Client: How does a small protein cover a surface where greasy side chains sit among charged groups and exposed backbone? My target is a PemK/MazF family toxin of a type II toxin-antitoxin system from Pseudomonadota.

Target sequence: MRWWPEPMAGDIAWCHFPDNVHPKPKPRPALIILTKEDDEGRIFVSVAYGTSQKTDRLYRGEFRVTKGEHPAAYASAGLSYDTKFDLSKTLDLPYNDDYFSVPNHAPHGQIPKLGTLHPSMVRIAAAAFAATRKQA

Starting minibinder, 68 residues: KIKRIRVKFPPLDDPEEELLYNLYYLSLAGSLASKDGDDEEIEELLEEYAEQYDIDYEEVKEFFRKLQ

Co-folded model of the target and the binder:
Amino acid sequence: MRWWPEPMAGDIAWCHFPDNVHPKPKPRPALIILTKEDDEGRIFVSVAYGTSQKTDRLYRGEFRVTKGEHPAAYASAGLSYDTKFDLSKTLDLPYNDDYFSVPNHAPHGQIPKLGTLHPSMVRIAAAAFAATRKQA
Amino acid sequence: KIKRIRVKFPPLDDPEEELLYNLYYLSLAGSLASKDGDDEEIEELLEEYAEQYDIDYEEVKEFFRKLQ
Repeated sequence: MRWWPEPMAGDIAWCHFPDNVHPKPKPRPALIILTKEDDEGRIFVSVAYGTSQKTDRLYRGEFRVTKGEHPAAYASAGLSYDTKFDLSKTLDLPYNDDYFSVPNHAPHGQIPKLGTLHPSMVRIAAAAFAATRKQA
Repeated sequence: KIKRIRVKFPPLDDPEEELLYNLYYLSLAGSLASKDGDDEEIEELLEEYAEQYDIDYEEVKEFFRKLQ
């Protein structure tokens, strides 16, 4: 089991999100929000789920990065498809190779990084999360 | 186990863009931490940021409050 070095804020990671069906689901983009470190120096990350499905509809807590609307942010995040992130569904995962793998062609070397959330999208991401904390 | 919360910011070429990025991201990270009811962790994050960037802590707090 390999533990990855501490990521930076806004890293888009290549994440095998756990589910009830598959032992190791196909990886998807994950937005890293913050890092937690335990007393043994192990790194855990709080992540938001990314999906290329139904990106034409945004529910409460979601924002999207699409090639048409945000070409620079799409490229910066290292996306291959239009993607939305759901800030209402965050989870903490060990930052190791059980949950994160190096993307094809290793665009950032031997780390599980696709890219970075572009500065232009950070306000939008923050607003999406704020919407999940307030009653409508 | 004791967990320590951190946010490590990438350097950006434009200092104004870097400041905005960092402040909006602190708001996101702090709001997630507040979901767990840890207001002390939020204040520590803001204090550490203000100290690291030599910014008045009260100005950082005001910006964070505006973003909530």

Consultant: It has to bury hydrocarbon while leaving polar groups with partners or water. This binder lays its first strand along the target's Thr35 and Glu37, and its first helix across the target's Ile33, Leu34, Val122 and Phe129. All structures and changes in binding here are predictions, not measurements. Each variant is compared with the parent sequence, the best design so far.

Client: What about R6Q with P10S? The binder's strand residue Arg6 forms salt bridges with target Glu6 and Glu37 and pairs with the Thr35 backbone. Its loop residue Pro10 rests on target Met8.

Consultant: That is a predicted loss, so both are dropped. No reliable bound arrangement emerges. Removing the salt bridges may be responsible, but the two substitutions cannot be separated.

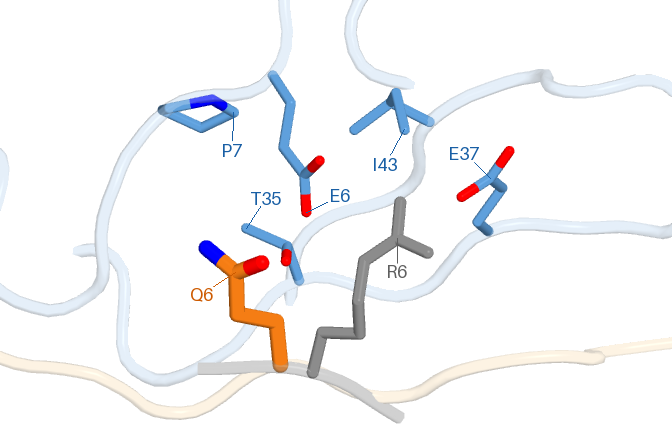
R6Q near target Glu6, Thr35 and Glu37, with the old side chain gray, the new one orange and target residues blue. Dashes in these pictures mark polar contacts in a single prediction; the text follows the consensus of the predictions, so the two can differ.

Client: And K3L? Lys3, in the binder's opening loop, only grazes target Glu37.

Consultant: It scores above the parent sequence and is kept. Leucine lies against target Lys36, Asp38 and Phe44, probably burying hydrocarbon on the aromatic ring and the stems of the charged residues.

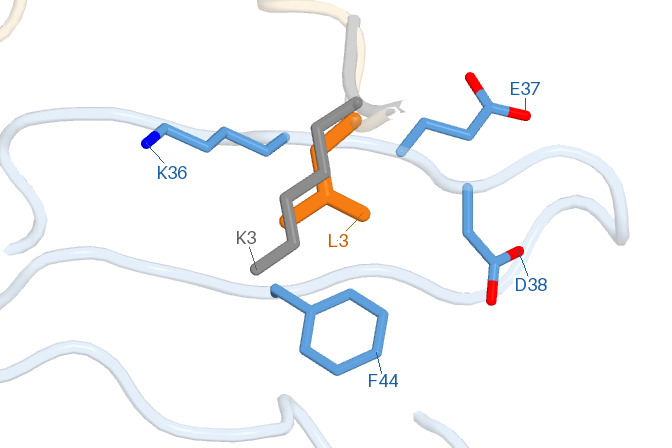
K3L beside target Lys36, Glu37, Asp38 and Phe44.

Client: Leu32, in the binder's first helix, touches target Ile33, Leu34, Thr90 and Phe129. What does L32M do?

Consultant: It brings a predicted loss, so leucine stays. Methionine reaches the same residues, so those contacts don't explain it; its more flexible chain may cost more to hold still.

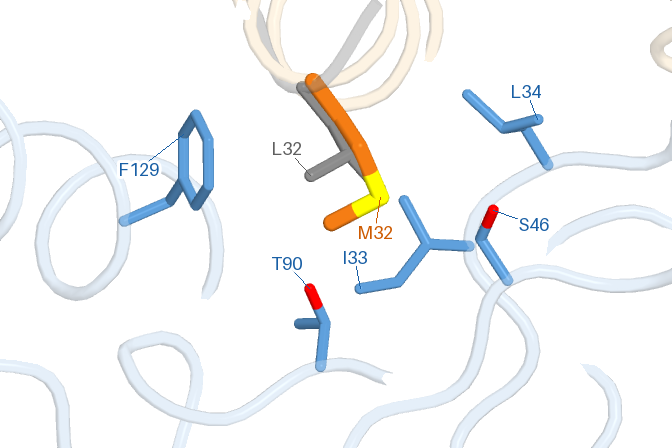
L32M among target Ile33, Leu34, Thr90 and Phe129.

Client: How about D38L, where the binder's loop aspartate forms a salt bridge with target Lys36?

Consultant: The prediction is essentially unchanged, and aspartate stays. Leucine leans on that lysine instead, while binder Ile2 gains contacts and Leu3 loses some. The exchanges may cancel.

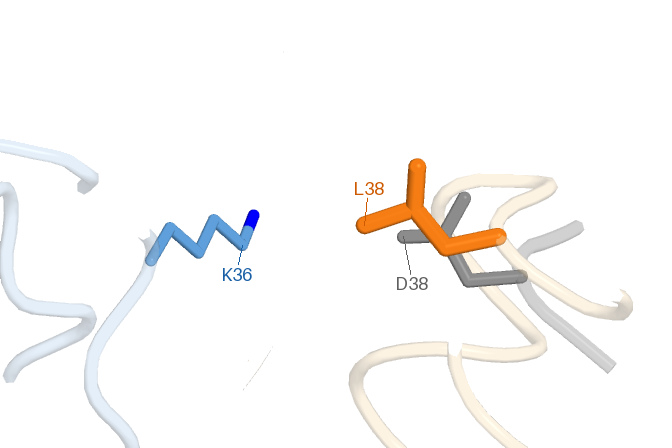
D38L next to target Lys36.

Client: What of R4Q with Y21L? Binder Arg4 pairs backbones with target Glu37. Tyr21, in the first helix, touches target Pro119 and Val122 and hydrogen-bonds to the backbone of Ala9 and Leu117.

Consultant: This variant scores below the parent sequence and is set aside. Gln4 keeps the pairing; Leu21 keeps the packing but lacks the hydrogen bonds. Leucine may fill the space less well than a ring, though glutamine could also contribute.

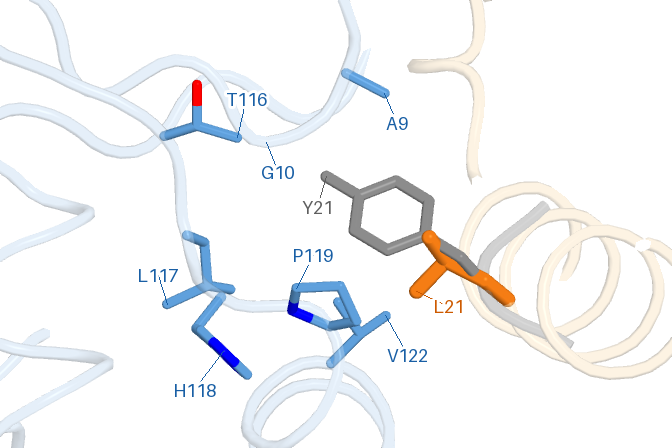
Y21L with target Ala9, Leu117, Pro119 and Val122.

Client: And S31A? That first-helix serine sits against target Phe129.

Consultant: A predicted loss, so serine remains. Alanine still meets the ring, and the contacts offer no clear explanation.

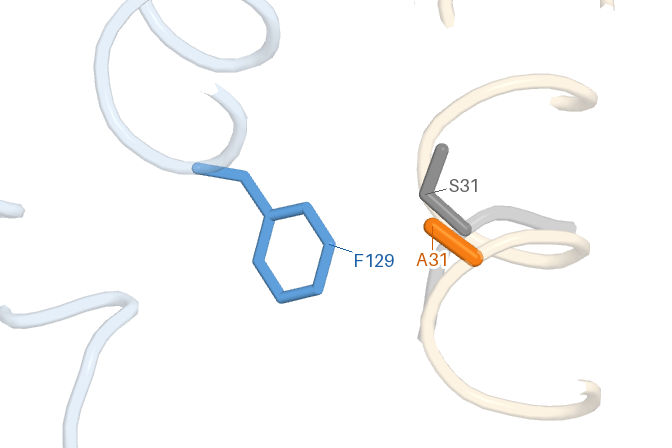
S31A beside target Phe129.

Client: What happens with L32W, at the leucine touching target Ile33, Leu34, Thr90 and Phe129?

Consultant: Tryptophan scores below leucine and is dropped. It keeps those partners, but binder Asp38 loses its salt bridge to target Lys36. Taken with methionine, this suggests that shape matters here beyond greasiness.

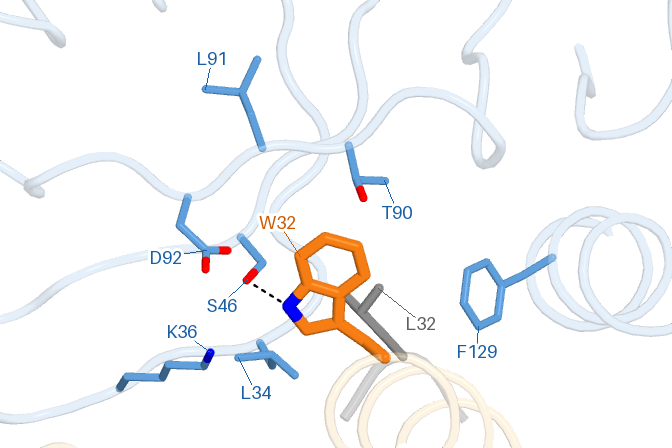
L32W among target Leu34, Lys36, Thr90 and Phe129.

Client: Suppose R4K, I5P and Y24V come together. In the binder's strand, Arg4 pairs with target Glu37, and Ile5 touches target Leu34 and Lys36. First-helix Tyr24 lies on target Val122 and Arg123.

Consultant: The combination gives a predicted loss and is not kept. Lys4 and Val24 retain those partners, but Pro5 hardly reaches the target. Proline lacks a backbone amide hydrogen and suits strands poorly, making it a plausible, unproven cause.

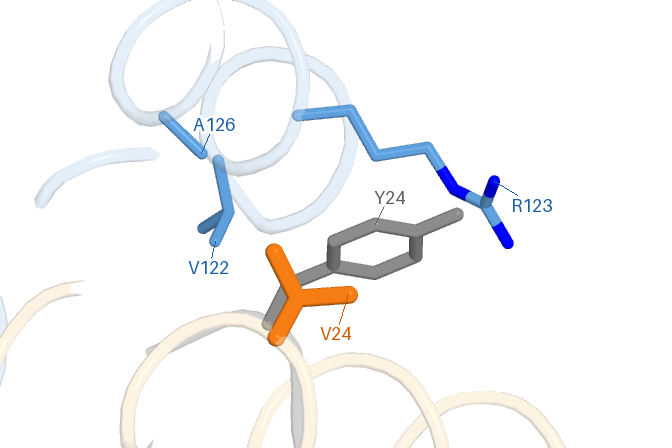
Y24V near target Val122, Arg123 and Ala126.

Client: What about Y25W? This first-helix tyrosine contacts target Ala9, Gly10 and Ile33, and hydrogen-bonds to the backbone of Ile32 and Ile33.

Consultant: It scores about level, so the parent sequence stands. Tryptophan gives up those hydrogen bonds but adds contact with target Leu31 and Val122. Broader packing may compensate.

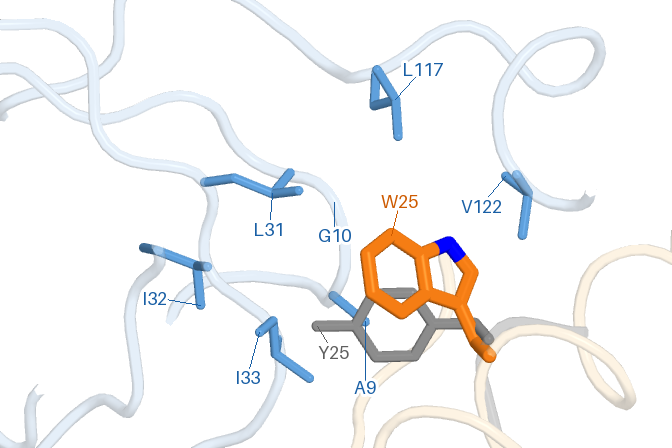
Y25W with target Ala9, Gly10, Leu31, Ile33 and Val122.

Client: And R4K with Y21F? Again, binder Arg4 pairs with target Glu37, while Tyr21 touches target Pro119 and Val122 and bonds to the Ala9 and Leu117 backbone.

Consultant: A predicted gain, and both carry forward. Lys4 preserves the pairing, and Phe21 nestles against target Ala9, Pro119 and Val122. The hydroxyl appears dispensable, and the earlier leucine variant hints that the ring matters, though neither substitution is tested alone.

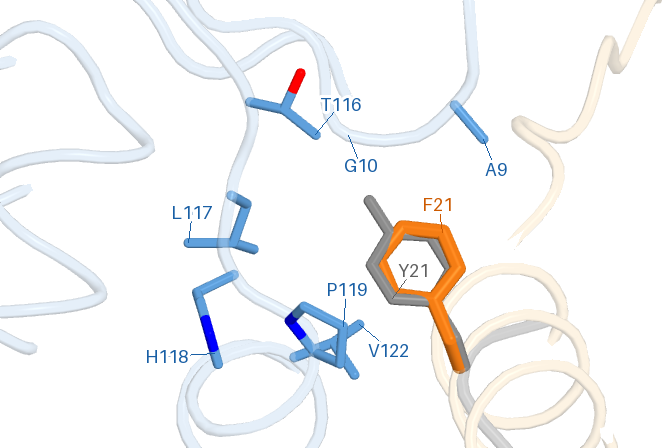
Y21F with target Ala9, Leu117, Pro119 and Val122.

Client: How do F9M, Y25M and G37Y fare? In the binder's loops, Phe9 touches target Ala9 and Gly37 has no steady partner. Binder Tyr25 meets target Ala9, Gly10 and Ile33, with its hydrogen bonds to backbone.

Consultant: Together they score above the parent sequence, and all are kept. Met25 contacts target Ala9 and Val122, Met9 only brushes target Met8 and Ala9, and Tyr37 skims target Lys36. As with tryptophan, nonpolar packing may replace the hydrogen bonds at position 25, but no single substitution can take the credit.

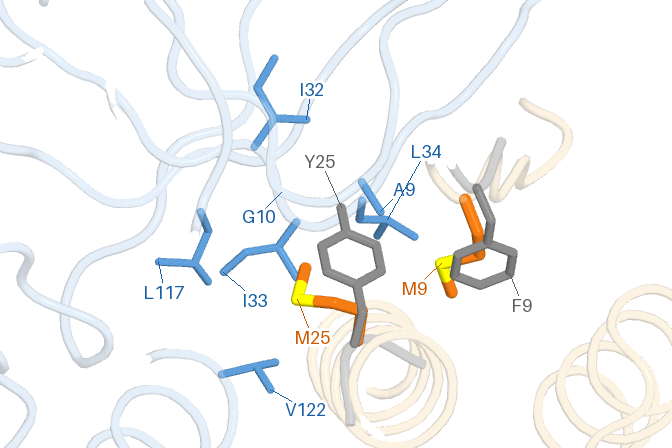
Y25M and F9M near target Ala9, Gly10, Ile33 and Val122.

Client: What about Y24V alone? Binder Tyr24 now lies across target Val122, Arg123 and Ala126, hydrogen-bonding to the arginine.

Consultant: This yields a predicted gain and joins the parent sequence. Valine touches only target Val122, while binder Leu20 picks up Val122 and Arg123. A smaller side chain may let the helix settle differently. That strengthens the suspicion against proline in the earlier combination, although the parent sequence has since changed.

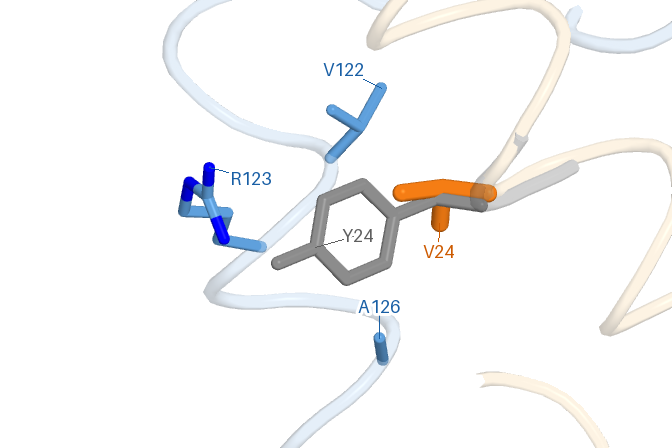
Y24V beside target Val122, Arg123 and Ala126.

Client: And L32V with K66E? Binder Leu32 contacts target Ile33, Leu34, Thr90 and Phe129; Lys66, in the third helix, just reaches target Ala130.

Consultant: The predicted loss is large, with no dependable placement on the target, and both are discarded. Valine may be too short, consistent with a preference for leucine's shape, but the charge reversal could matter too.

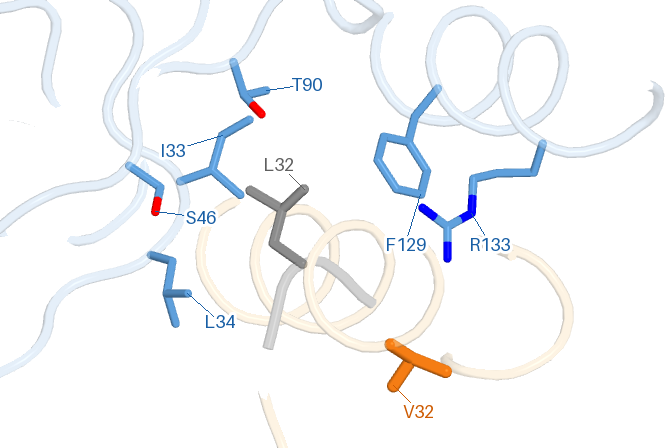
L32V laid onto the earlier design's pose, near target Ile33, Leu34, Thr90 and Phe129.

Client: What does K4I do? The binder's Lys4 pairs with target Glu37 through its backbone.

Consultant: It scores far below the parent sequence, so lysine stays. The modelled complex is too uncertain to read contacts from. Arginine, glutamine and lysine all preserved the pairing, so a long polar side chain probably suits this spot beside the acidic glutamate.

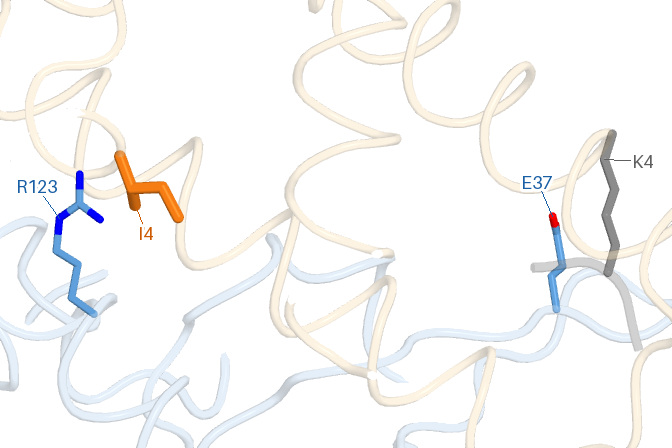
K4I laid onto the earlier design's pose, with target Glu37 and Arg123.

Client: How about L45F? Leu45, in the binder's second helix, has no lasting target contact.

Consultant: Phenylalanine brings a predicted gain and is adopted. It only grazes target Leu34, but binder Ile5 now meets target Lys36 and binder Ala29 meets target Ile33, while Phe21 and Leu32 shed some contact. The effect may be indirect, through the binder's own packing.

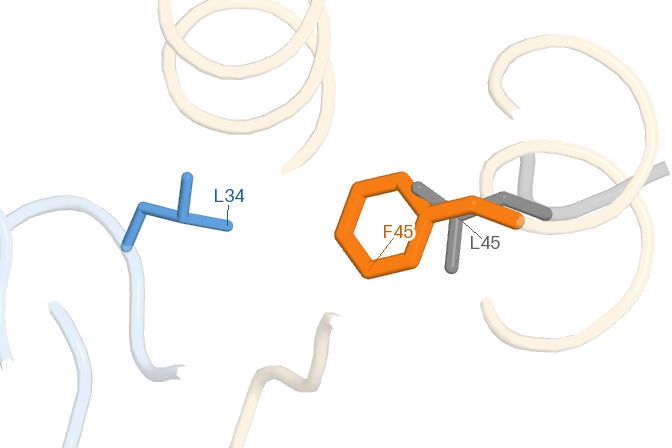
L45F near target Leu34.

Client: And L28D, where the first-helix leucine rests on target Phe129?

Consultant: A large predicted loss, so leucine is retained. No trustworthy bound structure results. Aspartate would probably have to shed water beside a nonpolar ring that cannot offset its charge.

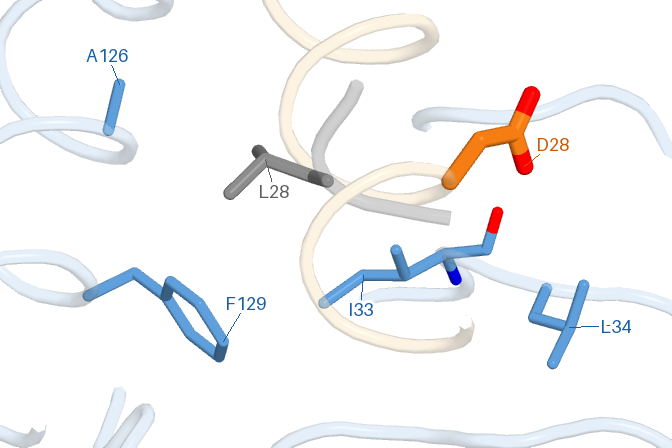
L28D laid onto the earlier design's pose, near target Ile33, Leu34, Ala126 and Phe129.

Client: Which design comes out best overall?

Consultant: The one carrying K3L, R4K, F9M, Y21F, Y24V, Y25M, G37Y and L45F. It scores far above the start, with a confidently predicted interface.

Final sequence: KILKIRVKMPPLDDPEEELLFNLVMLSLAGSLASKDYDDEEIEEFLEEYAEQYDIDYEEVKEFFRKLQ

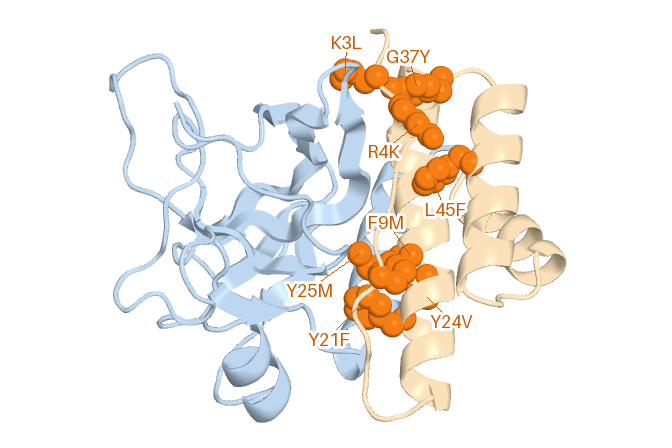
The final complex, with the target pale blue, the binder pale orange and side chains that differ from the start as orange spheres.

Client: So what does this target want from a binder?

Consultant: The predictions favor a strand paired with target Thr35 and Glu37. Around that pairing, they favor binder Leu3 against target Phe44, a polar residue such as lysine at position 4, Ile5 on target Leu34, and Arg6 bridging target Glu6 and Glu37.

On the binder's first helix, they favor a mostly nonpolar face: Phe21, a compact Val24 and Met25 over the patch around target Ala9 and Val122, then Leu28, Ser31 and Leu32 around target Phe129. Phenylalanine is preferred at binder position 45, at the fringe of the interface.

They argue against aspartate at binder position 28, isoleucine at 4, alanine at 31 and reshaping Leu32. Less certainly, because other substitutions came along, they disfavor proline in the strand, leucine at 21 and removing Arg6.